Side-chain changes in a nanobody modelled against a Bacteroidales EVE domain-containing protein

The target was an EVE domain-containing protein from a Bacteroidales bacterium.

Target sequence: MDHLIFLEETWKEIEEILLGNKTMIIQGFDETNEPHWEIAKGDVLYFAYNGGKNDIRARAVAGSVFHSRKLSKEESYELIIRNQDKLMLPDDLFYRWAGKKHLLLIGLSKIEPFETEAGHAIDPRQISA

Starting nanobody (VHH), numbered sequentially along the chain: QVQLVESGGGLVQAGGSLRLSCAASGRTSSIFAVGWFRQAPGKERESVAAIFSKTGNTHYADSVKGRFTISRDNSKNTVYLQMNSLKPEDTAVYYCAALGPTDDPEAVGGWYWGQGTQVTVSS

Predicted starting complex, target first:
Amino acid sequence: MDHLIFLEETWKEIEEILLGNKTMIIQGFDETNEPHWEIAKGDVLYFAYNGGKNDIRARAVAGSVFHSRKLSKEESYELIIRNQDKLMLPDDLFYRWAGKKHLLLIGLSKIEPFETEAGHAIDPRQISA
Amino acid sequence: QVQLVESGGGLVQAGGSLRLSCAASGRTSSIFAVGWFRQAPGKERESVAAIFSKTGNTHYADSVKGRFTISRDNSKNTVYLQMNSLKPEDTAVYYCAALGPTDDPEAVGGWYWGQGTQVTVSS
Repeated sequence: MDHLIFLEETWKEIEEILLGNKTMIIQGFDETNEPHWEIAKGDVLYFAYNGGKNDIRARAVAGSVFHSRKLSKEESYELIIRNQDKLMLPDDLFYRWAGKKHLLLIGLSKIEPFETEAGHAIDPRQISA
Repeated sequence: QVQLVESGGGLVQAGGSLRLSCAASGRTSSIFAVGWFRQAPGKERESVAAIFSKTGNTHYADSVKGRFTISRDNSKNTVYLQMNSLKPEDTAVYYCAALGPTDDPEAVGGWYWGQGTQVTVSS
């Protein structure tokens, strides 16, 4: 199953993924009925910045998927801290997710550049920013 | 396996400064990270600052960034929280916590807690 993942351009998250520095993505939520990713191991992930055009810039495979049980705030902080070497979260993003009662951690594999206009699969070498 | 003792709390006027200390004993070579947490009356405990033992990298909550500094003296197994420009909102019990090692990065429940030290900031 394919997923479109929107990340934050302010912190250059997609660039860090393409450089191989950031190898994990995260989502946090407090109630299980909140919308959240339903990613399975082996799913294809397409990364775009949330900013109008939503151009896809990278592609990866979900190499690992971890759904936490309900966490205390302290357990939530612990889980993020232990994975920070892969998550590469700046302070703003660290404290956005740390303390959420449920965390979803997705390990990335087969990371590659990929550029296309949203909703359309094109060879990324043919699309300019 | 790790014991933590906080010190340096007290009463201070707004705009003042305090320095908290967290002395670690026991299996201190296994500490992965140290954090300062705080709990105000009627509120949930919250993270304030953290320092990673391997890299020395630090993180700060927005509410304290620019005012608080976490630092470490490896020779004394002590972590400090320098608190400047204190506000009444900073009034809380401050806890030092150390995160021990694990074989499973998805495991939780690895915090060792100090007893807490009261910080009271009067207006």

All structures were computed, as was every verdict on whether a swap helped, harmed or spared binding; none was measured.

Engineered into the starting design, p.Phe32Asn and p.Thr102Ala were predicted to loosen binding greatly. The binder's Phe32, in CDR1, had rested against the target's Ile81 and Arg82, while Thr102, in CDR3, had also touched Arg82. The variant could not be placed reliably on the target, so its contacts were unknown. Both swaps shortened side chains beside the same arginine and may have left it poorly covered, although their effects could not be separated. The starting design remained the running best.

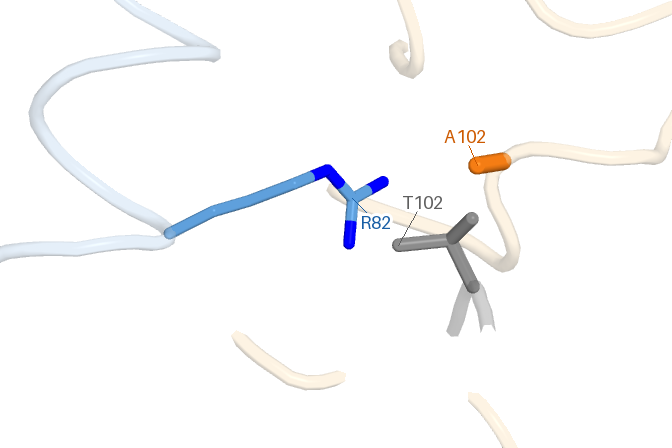
The p.Thr102Ala swap near the target's Arg82, overlaid on the earlier pose, with the old side chain gray, the new one orange and target residues blue. The close-ups each come from a single predicted structure, whose polar contacts are dashed; the text counts only contacts that most of the models share.

Under the variant combining p.Phe32Met and p.Leu99Pro, the predicted interaction with the target was strongly disfavoured. Leu99, in the binder's CDR3, had lain against the target's Glu78, Ile81 and Arg82, sharing the last two with Phe32. No dependable arrangement of the complex emerged. Methionine keeps a hydrophobic side chain but lacks a flat ring, whereas proline has less reach than leucine and constrains the backbone. Either could have disturbed this shared patch.

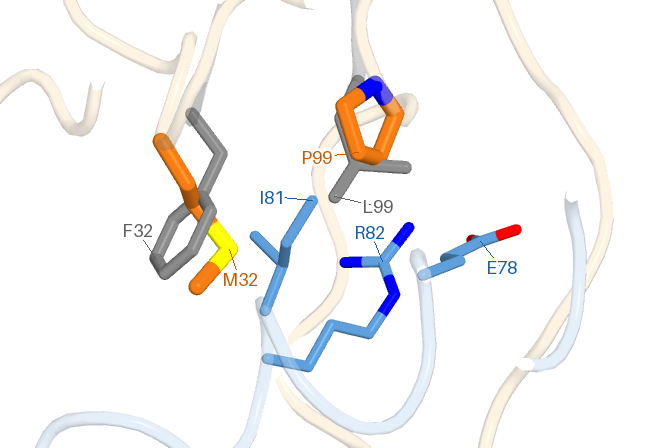
The p.Leu99Pro and p.Phe32Met swaps with the target's Glu78, Ile81 and Arg82.

When p.Leu99Phe and p.Gly109Trp were applied to the binder, predicted binding went down sharply. Gly109, also in CDR3, had formed a hydrogen bond from its backbone to the target's Glu78, a residue that Leu99 touched as well. The variant's position on the target was uncertain. Two added aromatic rings might have crowded the loop around this glutamate, but the step did not single out either swap.

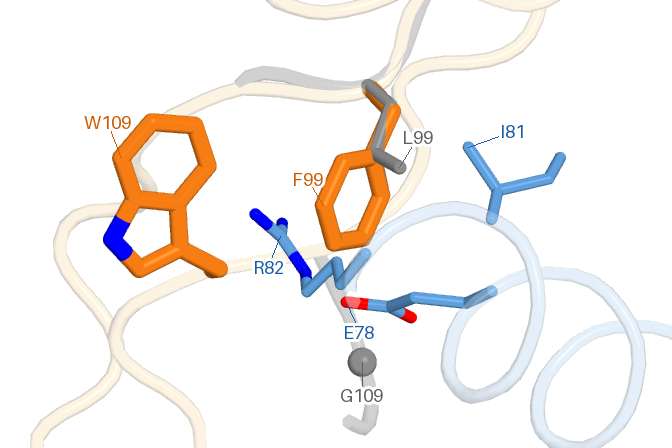
The p.Leu99Phe and p.Gly109Trp swaps overlaid on the earlier pose, beside the target's Glu78, Ile81 and Arg82.

Under p.Thr102Val alone, the modelled interface became much weaker, and no trustworthy binding mode replaced the one in which Thr102 met the target's Arg82. Valine has nearly the shape of threonine, with a methyl group in place of the hydroxyl. The result therefore suggested that the hydroxyl mattered, perhaps by supporting the loop or suiting the polar surroundings of the arginine. The original contact, which included no hydrogen bond to the target, did not settle the question.

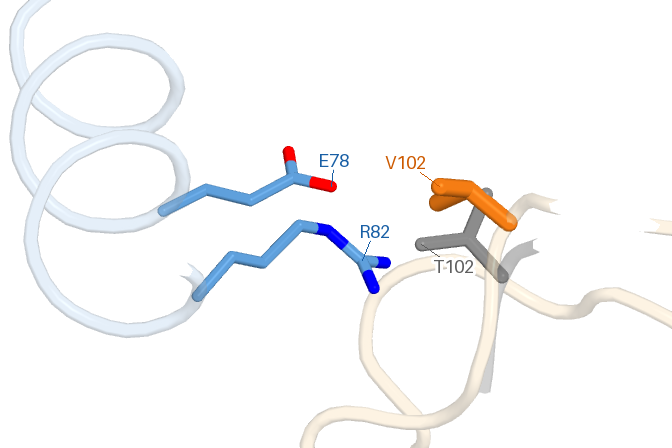
The p.Thr102Val swap with the target's Glu78 and Arg82.

With p.Gly100Trp and p.Gly109Tyr, the computed hold of the binder on the target loosened markedly. Both CDR3 glycines had formed hydrogen bonds through their backbones, Gly100 to the target's Arg82 and Gly109 to its Glu78. The new complex was too uncertain to show whether these survived. Glycine permits close approaches and backbone angles that other residues resist, and a large ring at either position might have removed that freedom. The pair gave no separate verdict on each site.

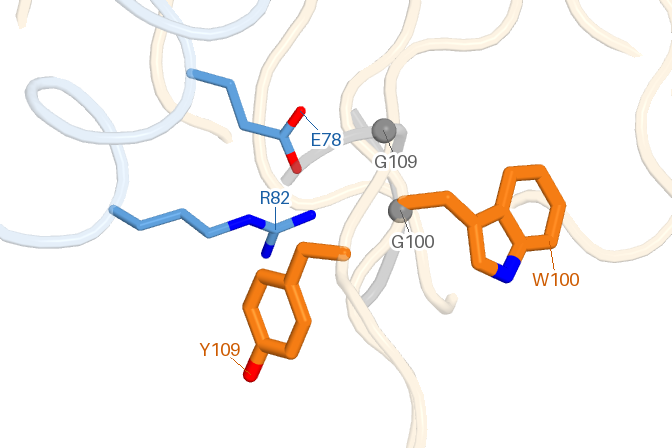
The p.Gly109Tyr and p.Gly100Trp swaps overlaid on the earlier pose, near the target's Glu78 and Arg82.

Introducing p.Phe52Tyr and p.Thr102Val into the binder lowered its predicted affinity considerably. Phe52, in CDR2, had sat against the target's Ile81 and Gln84, and tyrosine added a hydroxyl to the tip of its ring. The variant found no convincing placement. Since removing the Thr102 hydroxyl beside the target's Arg82 had already produced a large loss on its own, little could be inferred about tyrosine at position 52.

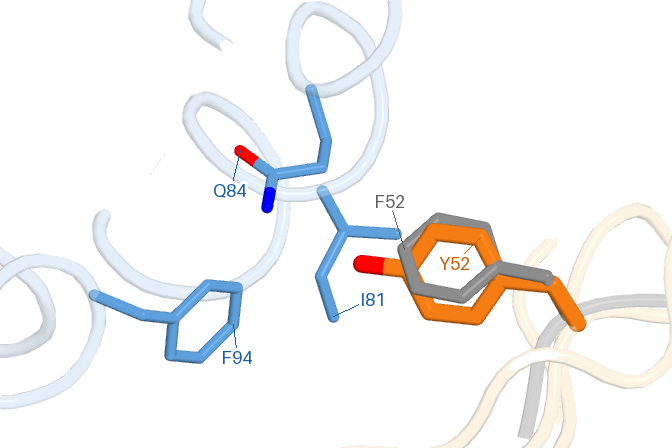
The p.Phe52Tyr swap overlaid on the earlier pose, with the target's Ile81, Gln84 and Phe94.

Engineered into the running best, still the starting design, p.Leu99Asp was predicted to loosen binding severely. The leucine's contacts with the target's Glu78, Ile81 and Arg82 gave way to a complex that could not be modelled with confidence. Although aspartate can pair with arginine, here it would also have brought a negative charge near Glu78 and withdrawn hydrophobic surface from Ile81. The site appeared to need the leucine's nonpolar fit more than a charged partner for Arg82.

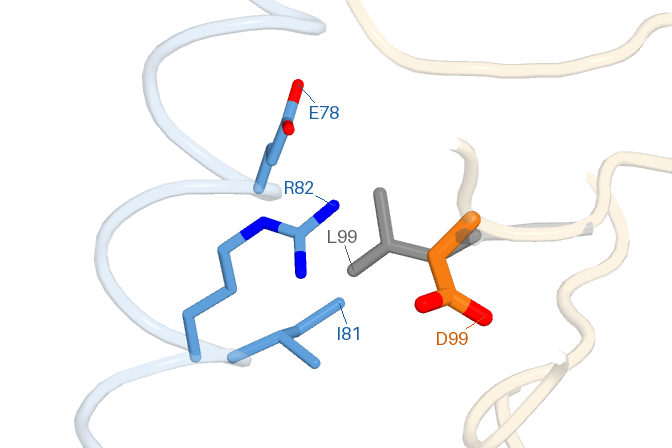
The p.Leu99Asp swap overlaid on the earlier pose, with the target's Glu78, Ile81 and Arg82.

Under the p.Ala107Ser variant, the computed interaction was heavily disfavoured. Ala107, in the binder's CDR3, had only grazed the target's Glu78 and Arg82, and the serine variant had no well-defined position on the target. Such slight contacts did not explain so large a loss. The added hydroxyl may have altered the loop's preferred shape, but this remained conjecture.

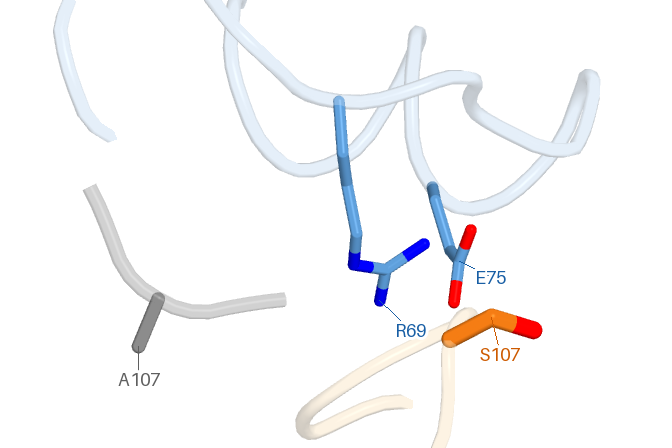
The p.Ala107Ser swap overlaid on the earlier pose, with the target's Arg69 and Glu75.

When p.Gly109Arg was applied to the binder, predicted binding fell steeply. The glycine's backbone had bonded to the target's Glu78, and the arginine variant yielded no reliable complex. A positive side chain might seem suited to a surface bearing the target's Glu75 and Glu78, yet no benefit appeared. As in the variants carrying tryptophan or tyrosine here, a side chain may have obstructed the close approach that the backbone bond required.

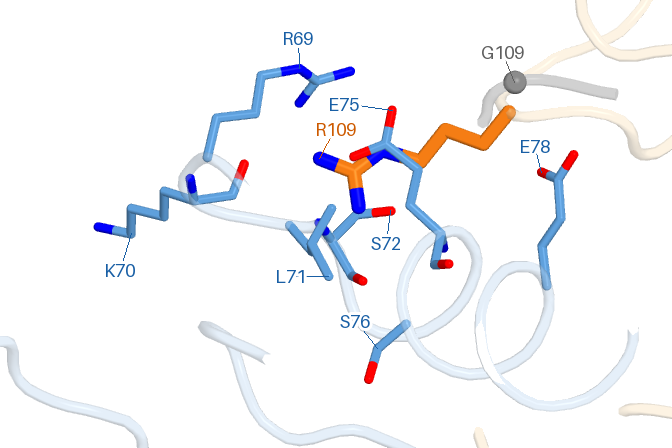
The p.Gly109Arg swap overlaid on the earlier pose, among target residues including Arg69, Leu71, Glu75 and Glu78.

Under p.Glu106Arg, the predicted interface became far weaker. Glu106, in the binder's CDR3, had leaned on the target's Phe66 without forming a salt bridge, and the arginine's contacts could not be established. The swap both lengthened the side chain and reversed its charge. Repulsion from the target's nearby Arg69 was one possibility, although the Phe66 contact alone did not account for the result.

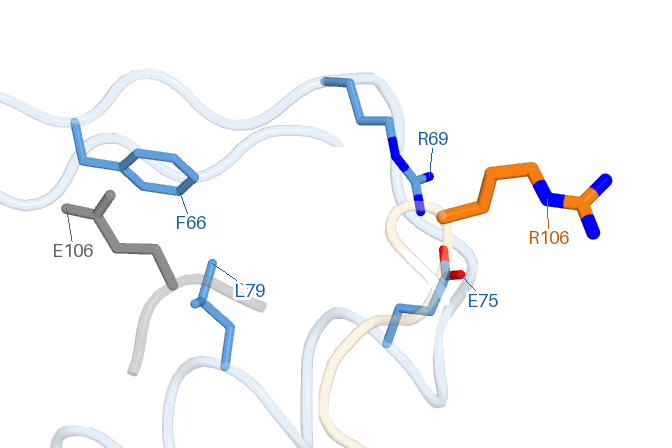
The p.Glu106Arg swap overlaid on the earlier pose, with the target's Phe66, Arg69, Glu75 and Leu79.

With p.Phe52Ile, the modelled hold of the binder on the target tightened. Isoleucine met the same target residues as phenylalanine had, Ile81 and Gln84, so an aromatic ring seemed unnecessary at this CDR2 position. The smaller, branched side chain may have fitted more comfortably against them while keeping the contact hydrophobic, though the unchanged partners offered no direct explanation. This variant became the running best, and Ile52 was carried forward.

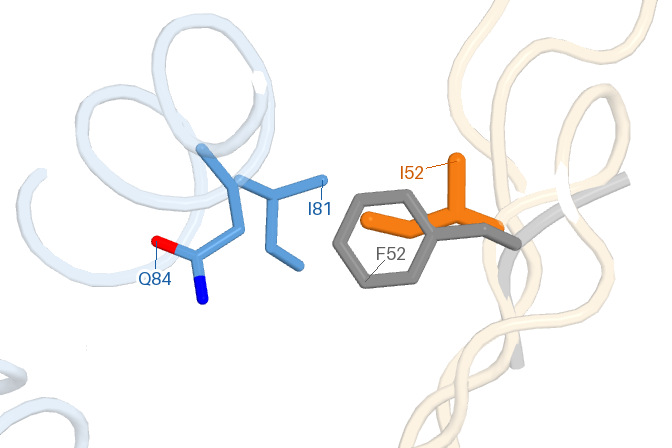
The p.Phe52Ile swap with the target's Ile81 and Gln84.

Introducing p.Gly109Leu into the new running best greatly lowered its predicted affinity. Once again a design with a backbone hydrogen bond from Gly109 to the target's Glu78 was replaced by one with no secure placement. Leucine is neither charged nor aromatic, so the feature it shared with the earlier replacements was bulk. This strengthened the inference that the position needed glycine's small size or backbone freedom.

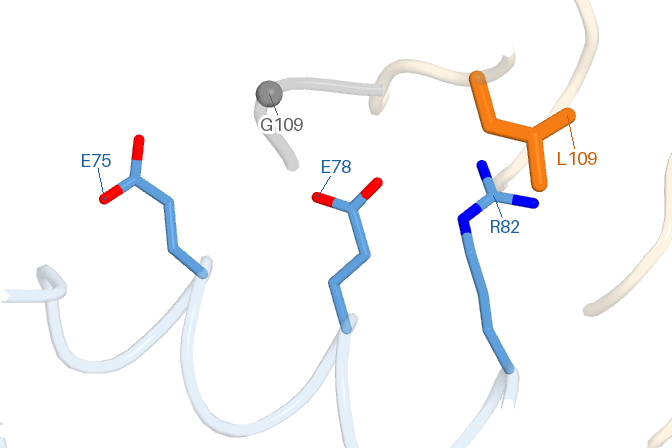
The p.Gly109Leu swap overlaid on the earlier pose, near the target's Glu75, Glu78 and Arg82.

Engineered into the running best by itself, p.Leu99Phe was predicted to loosen binding substantially. Leucine had fitted against the target's Glu78, Ile81 and Arg82, whereas the phenylalanine variant could not be positioned with any assurance. The swap was thus unfavourable even without the tryptophan at position 109 that had accompanied it earlier. Taken with the aspartate result, it suggested that hydrophobicity was insufficient and that the site also selected for leucine's size and shape.

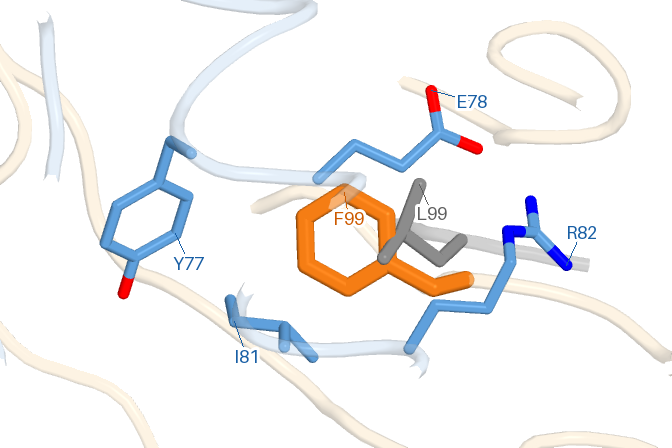
The p.Leu99Phe swap with the target's Tyr77, Glu78, Ile81 and Arg82.

Under the variant carrying p.Ala33Pro and p.Ala107Val, the modelled interaction was strongly disfavoured. The binder's Ala33, in CDR1, had made only glancing contact with the target's Ile81, as had Ala107 with Glu78 and Arg82. The resulting complex was ill defined, and these marginal contacts explained little. Proline could have distorted the backbone next to Phe32, or valine could have crowded CDR3 where even serine had been unfavourable.

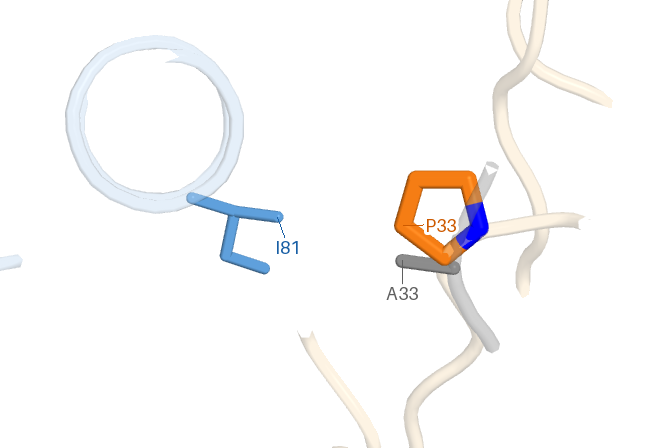
The p.Ala33Pro swap overlaid on the earlier pose, beside the target's Ile81.

When p.Gly109Arg and p.Trp111Lys were applied together, computed binding went down by a wide margin. Trp111, in the binder's CDR3, had formed a hydrogen bond to the backbone of the target's Glu74 and spread across Glu74, Tyr77, Glu78 and Ile81. No credible binding mode was obtained for the variant. Lysine could hardly reproduce that broad contact, despite the acidic neighbours. However, arginine at position 109 had already been damaging alone, so the cost of losing tryptophan was not isolated.

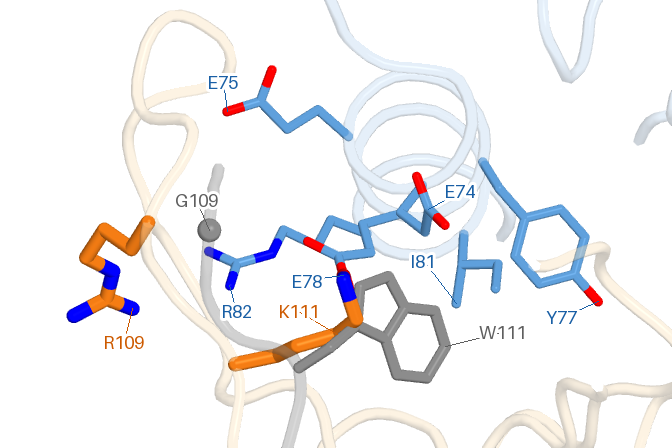
The p.Trp111Lys and p.Gly109Arg swaps with target residues including Glu74, Tyr77, Glu78 and Ile81.

Under p.Gly100Leu and p.Pro101Asp, the predicted interface became much stronger. Leu100 retained the backbone hydrogen bond that glycine had made to the target's Arg82, and Asp101, like the proline before it, only brushed that residue. Elsewhere, the binder's framework Glu44 lost its close packing against the target's Lys73 but kept their salt bridge. These contacts did not explain the gain. Leucine may have restricted CDR3 to a useful shape, or aspartate may have complemented the arginine's charge at a distance, but neither swap was tested alone. Position 100 evidently could accept a side chain, which suggested that the earlier loss with tryptophan reflected its greater bulk or the accompanying tyrosine at position 109. Both swaps were carried into the running best.

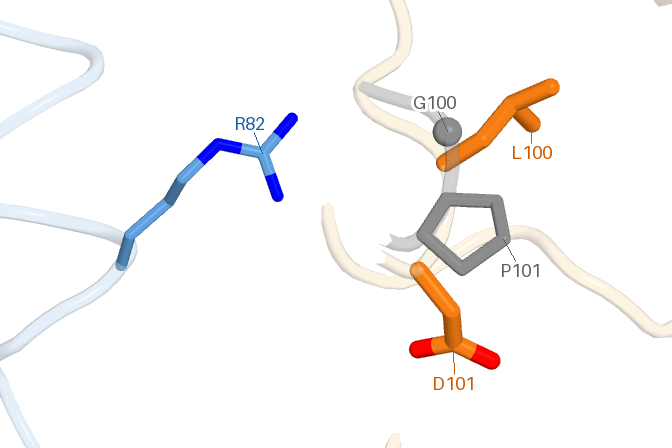
The p.Gly100Leu and p.Pro101Asp swaps beside the target's Arg82.

With p.Asp104Tyr, the predicted hold of the binder on the target was essentially unchanged. Asp104, in CDR3, had been at the fringe of the target's Arg82, and tyrosine made no consistent contact with the target. Exchanging a small acid for a large ring at so little cost suggested that this position lay largely outside the interface. The running best kept Asp104.

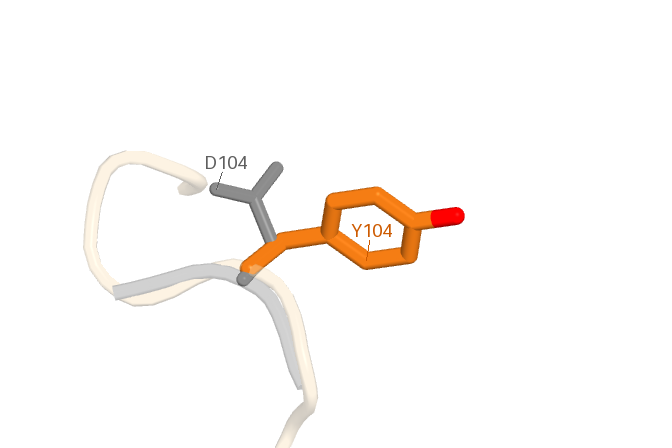
The p.Asp104Tyr swap, with no target residue close enough to be drawn.

Introducing p.Phe32Leu into the binder lowered its predicted affinity sharply. Phenylalanine had spanned the target's Ile81 and Arg82, but leucine reached only Arg82. The binder's Thr102 exchanged its packing against that arginine for a hydrogen bond, and Ala107 gained both a backbone hydrogen bond and packing with it. Meanwhile, the binder's Ile52 and His59 ceased to lie against the target's Gln84. The new bonds apparently did not repay these losses. Consistent with the earlier asparagine and methionine variants, the ring seemed necessary to cover Ile81 and perhaps to keep CDR2 seated. Phe32 was retained.

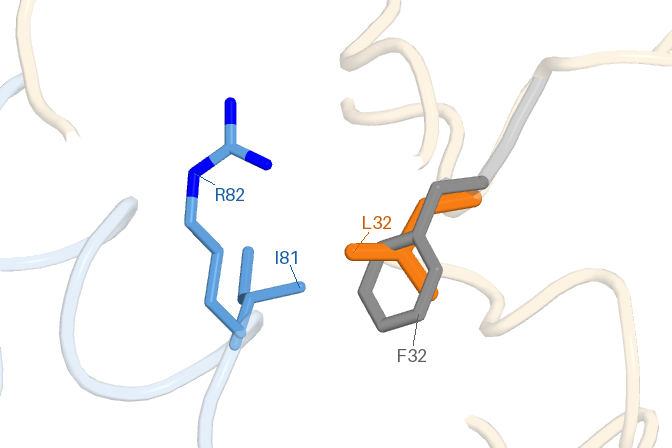
The p.Phe32Leu swap with the target's Ile81 and Arg82.

The best design overall carried p.Phe52Ile, p.Gly100Leu and p.Pro101Asp. It was predicted to bind far better than the starting nanobody, and its interface was modelled with confidence.

Final sequence: QVQLVESGGGLVQAGGSLRLSCAASGRTSSIFAVGWFRQAPGKERESVAAIISKTGNTHYADSVKGRFTISRDNSKNTVYLQMNSLKPEDTAVYYCAALLDTDDPEAVGGWYWGQGTQVTVSS

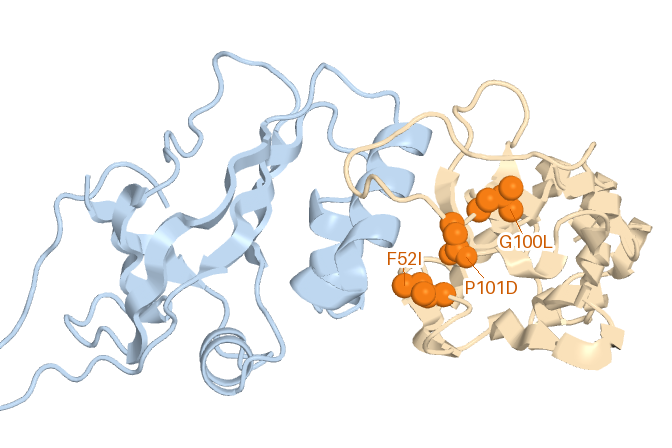
The whole final complex, with the target pale blue, the binder pale orange and the side chains changed by p.Phe52Ile, p.Gly100Leu and p.Pro101Asp shown as orange spheres.

The predictions favoured a binder that covered the target's helical residues Glu78, Ile81 and Arg82 with closely fitted nonpolar side chains. These were an aromatic ring at binder position 32, leucine at 99 and the broad tryptophan at 111, with isoleucine preferred to phenylalanine at 52, against Ile81 and Gln84. CDR3 supplied backbone hydrogen bonds from Gly109 and Gly110 to the target's Glu78, from Leu100 to Arg82 and from Pro105 to Asn83. Leu100 and Asp101 were favoured as a pair, while position 104 tolerated tyrosine without benefit.

Around this centre, the models retained contacts that no swap tested directly. The binder's Phe37 and Ser47 lay against the target's Tyr77, Val108 met Leu71, Glu75 and Leu79, and His59 formed hydrogen bonds to Gln84 and Asp91. The binder's Glu44 and Lys65 made salt bridges with the target's Lys73 and Asp91, respectively.

The predictions argued against bulk at binder position 109, a charge or aromatic ring at 99, a smaller side chain at 32, loss of the Thr102 hydroxyl, enlargement of Ala107 and arginine in place of Glu106. Above all, they favoured preserving the hydrophobic fit around the target's Ile81 and the close approach of the CDR3 backbone to Glu78 and Arg82.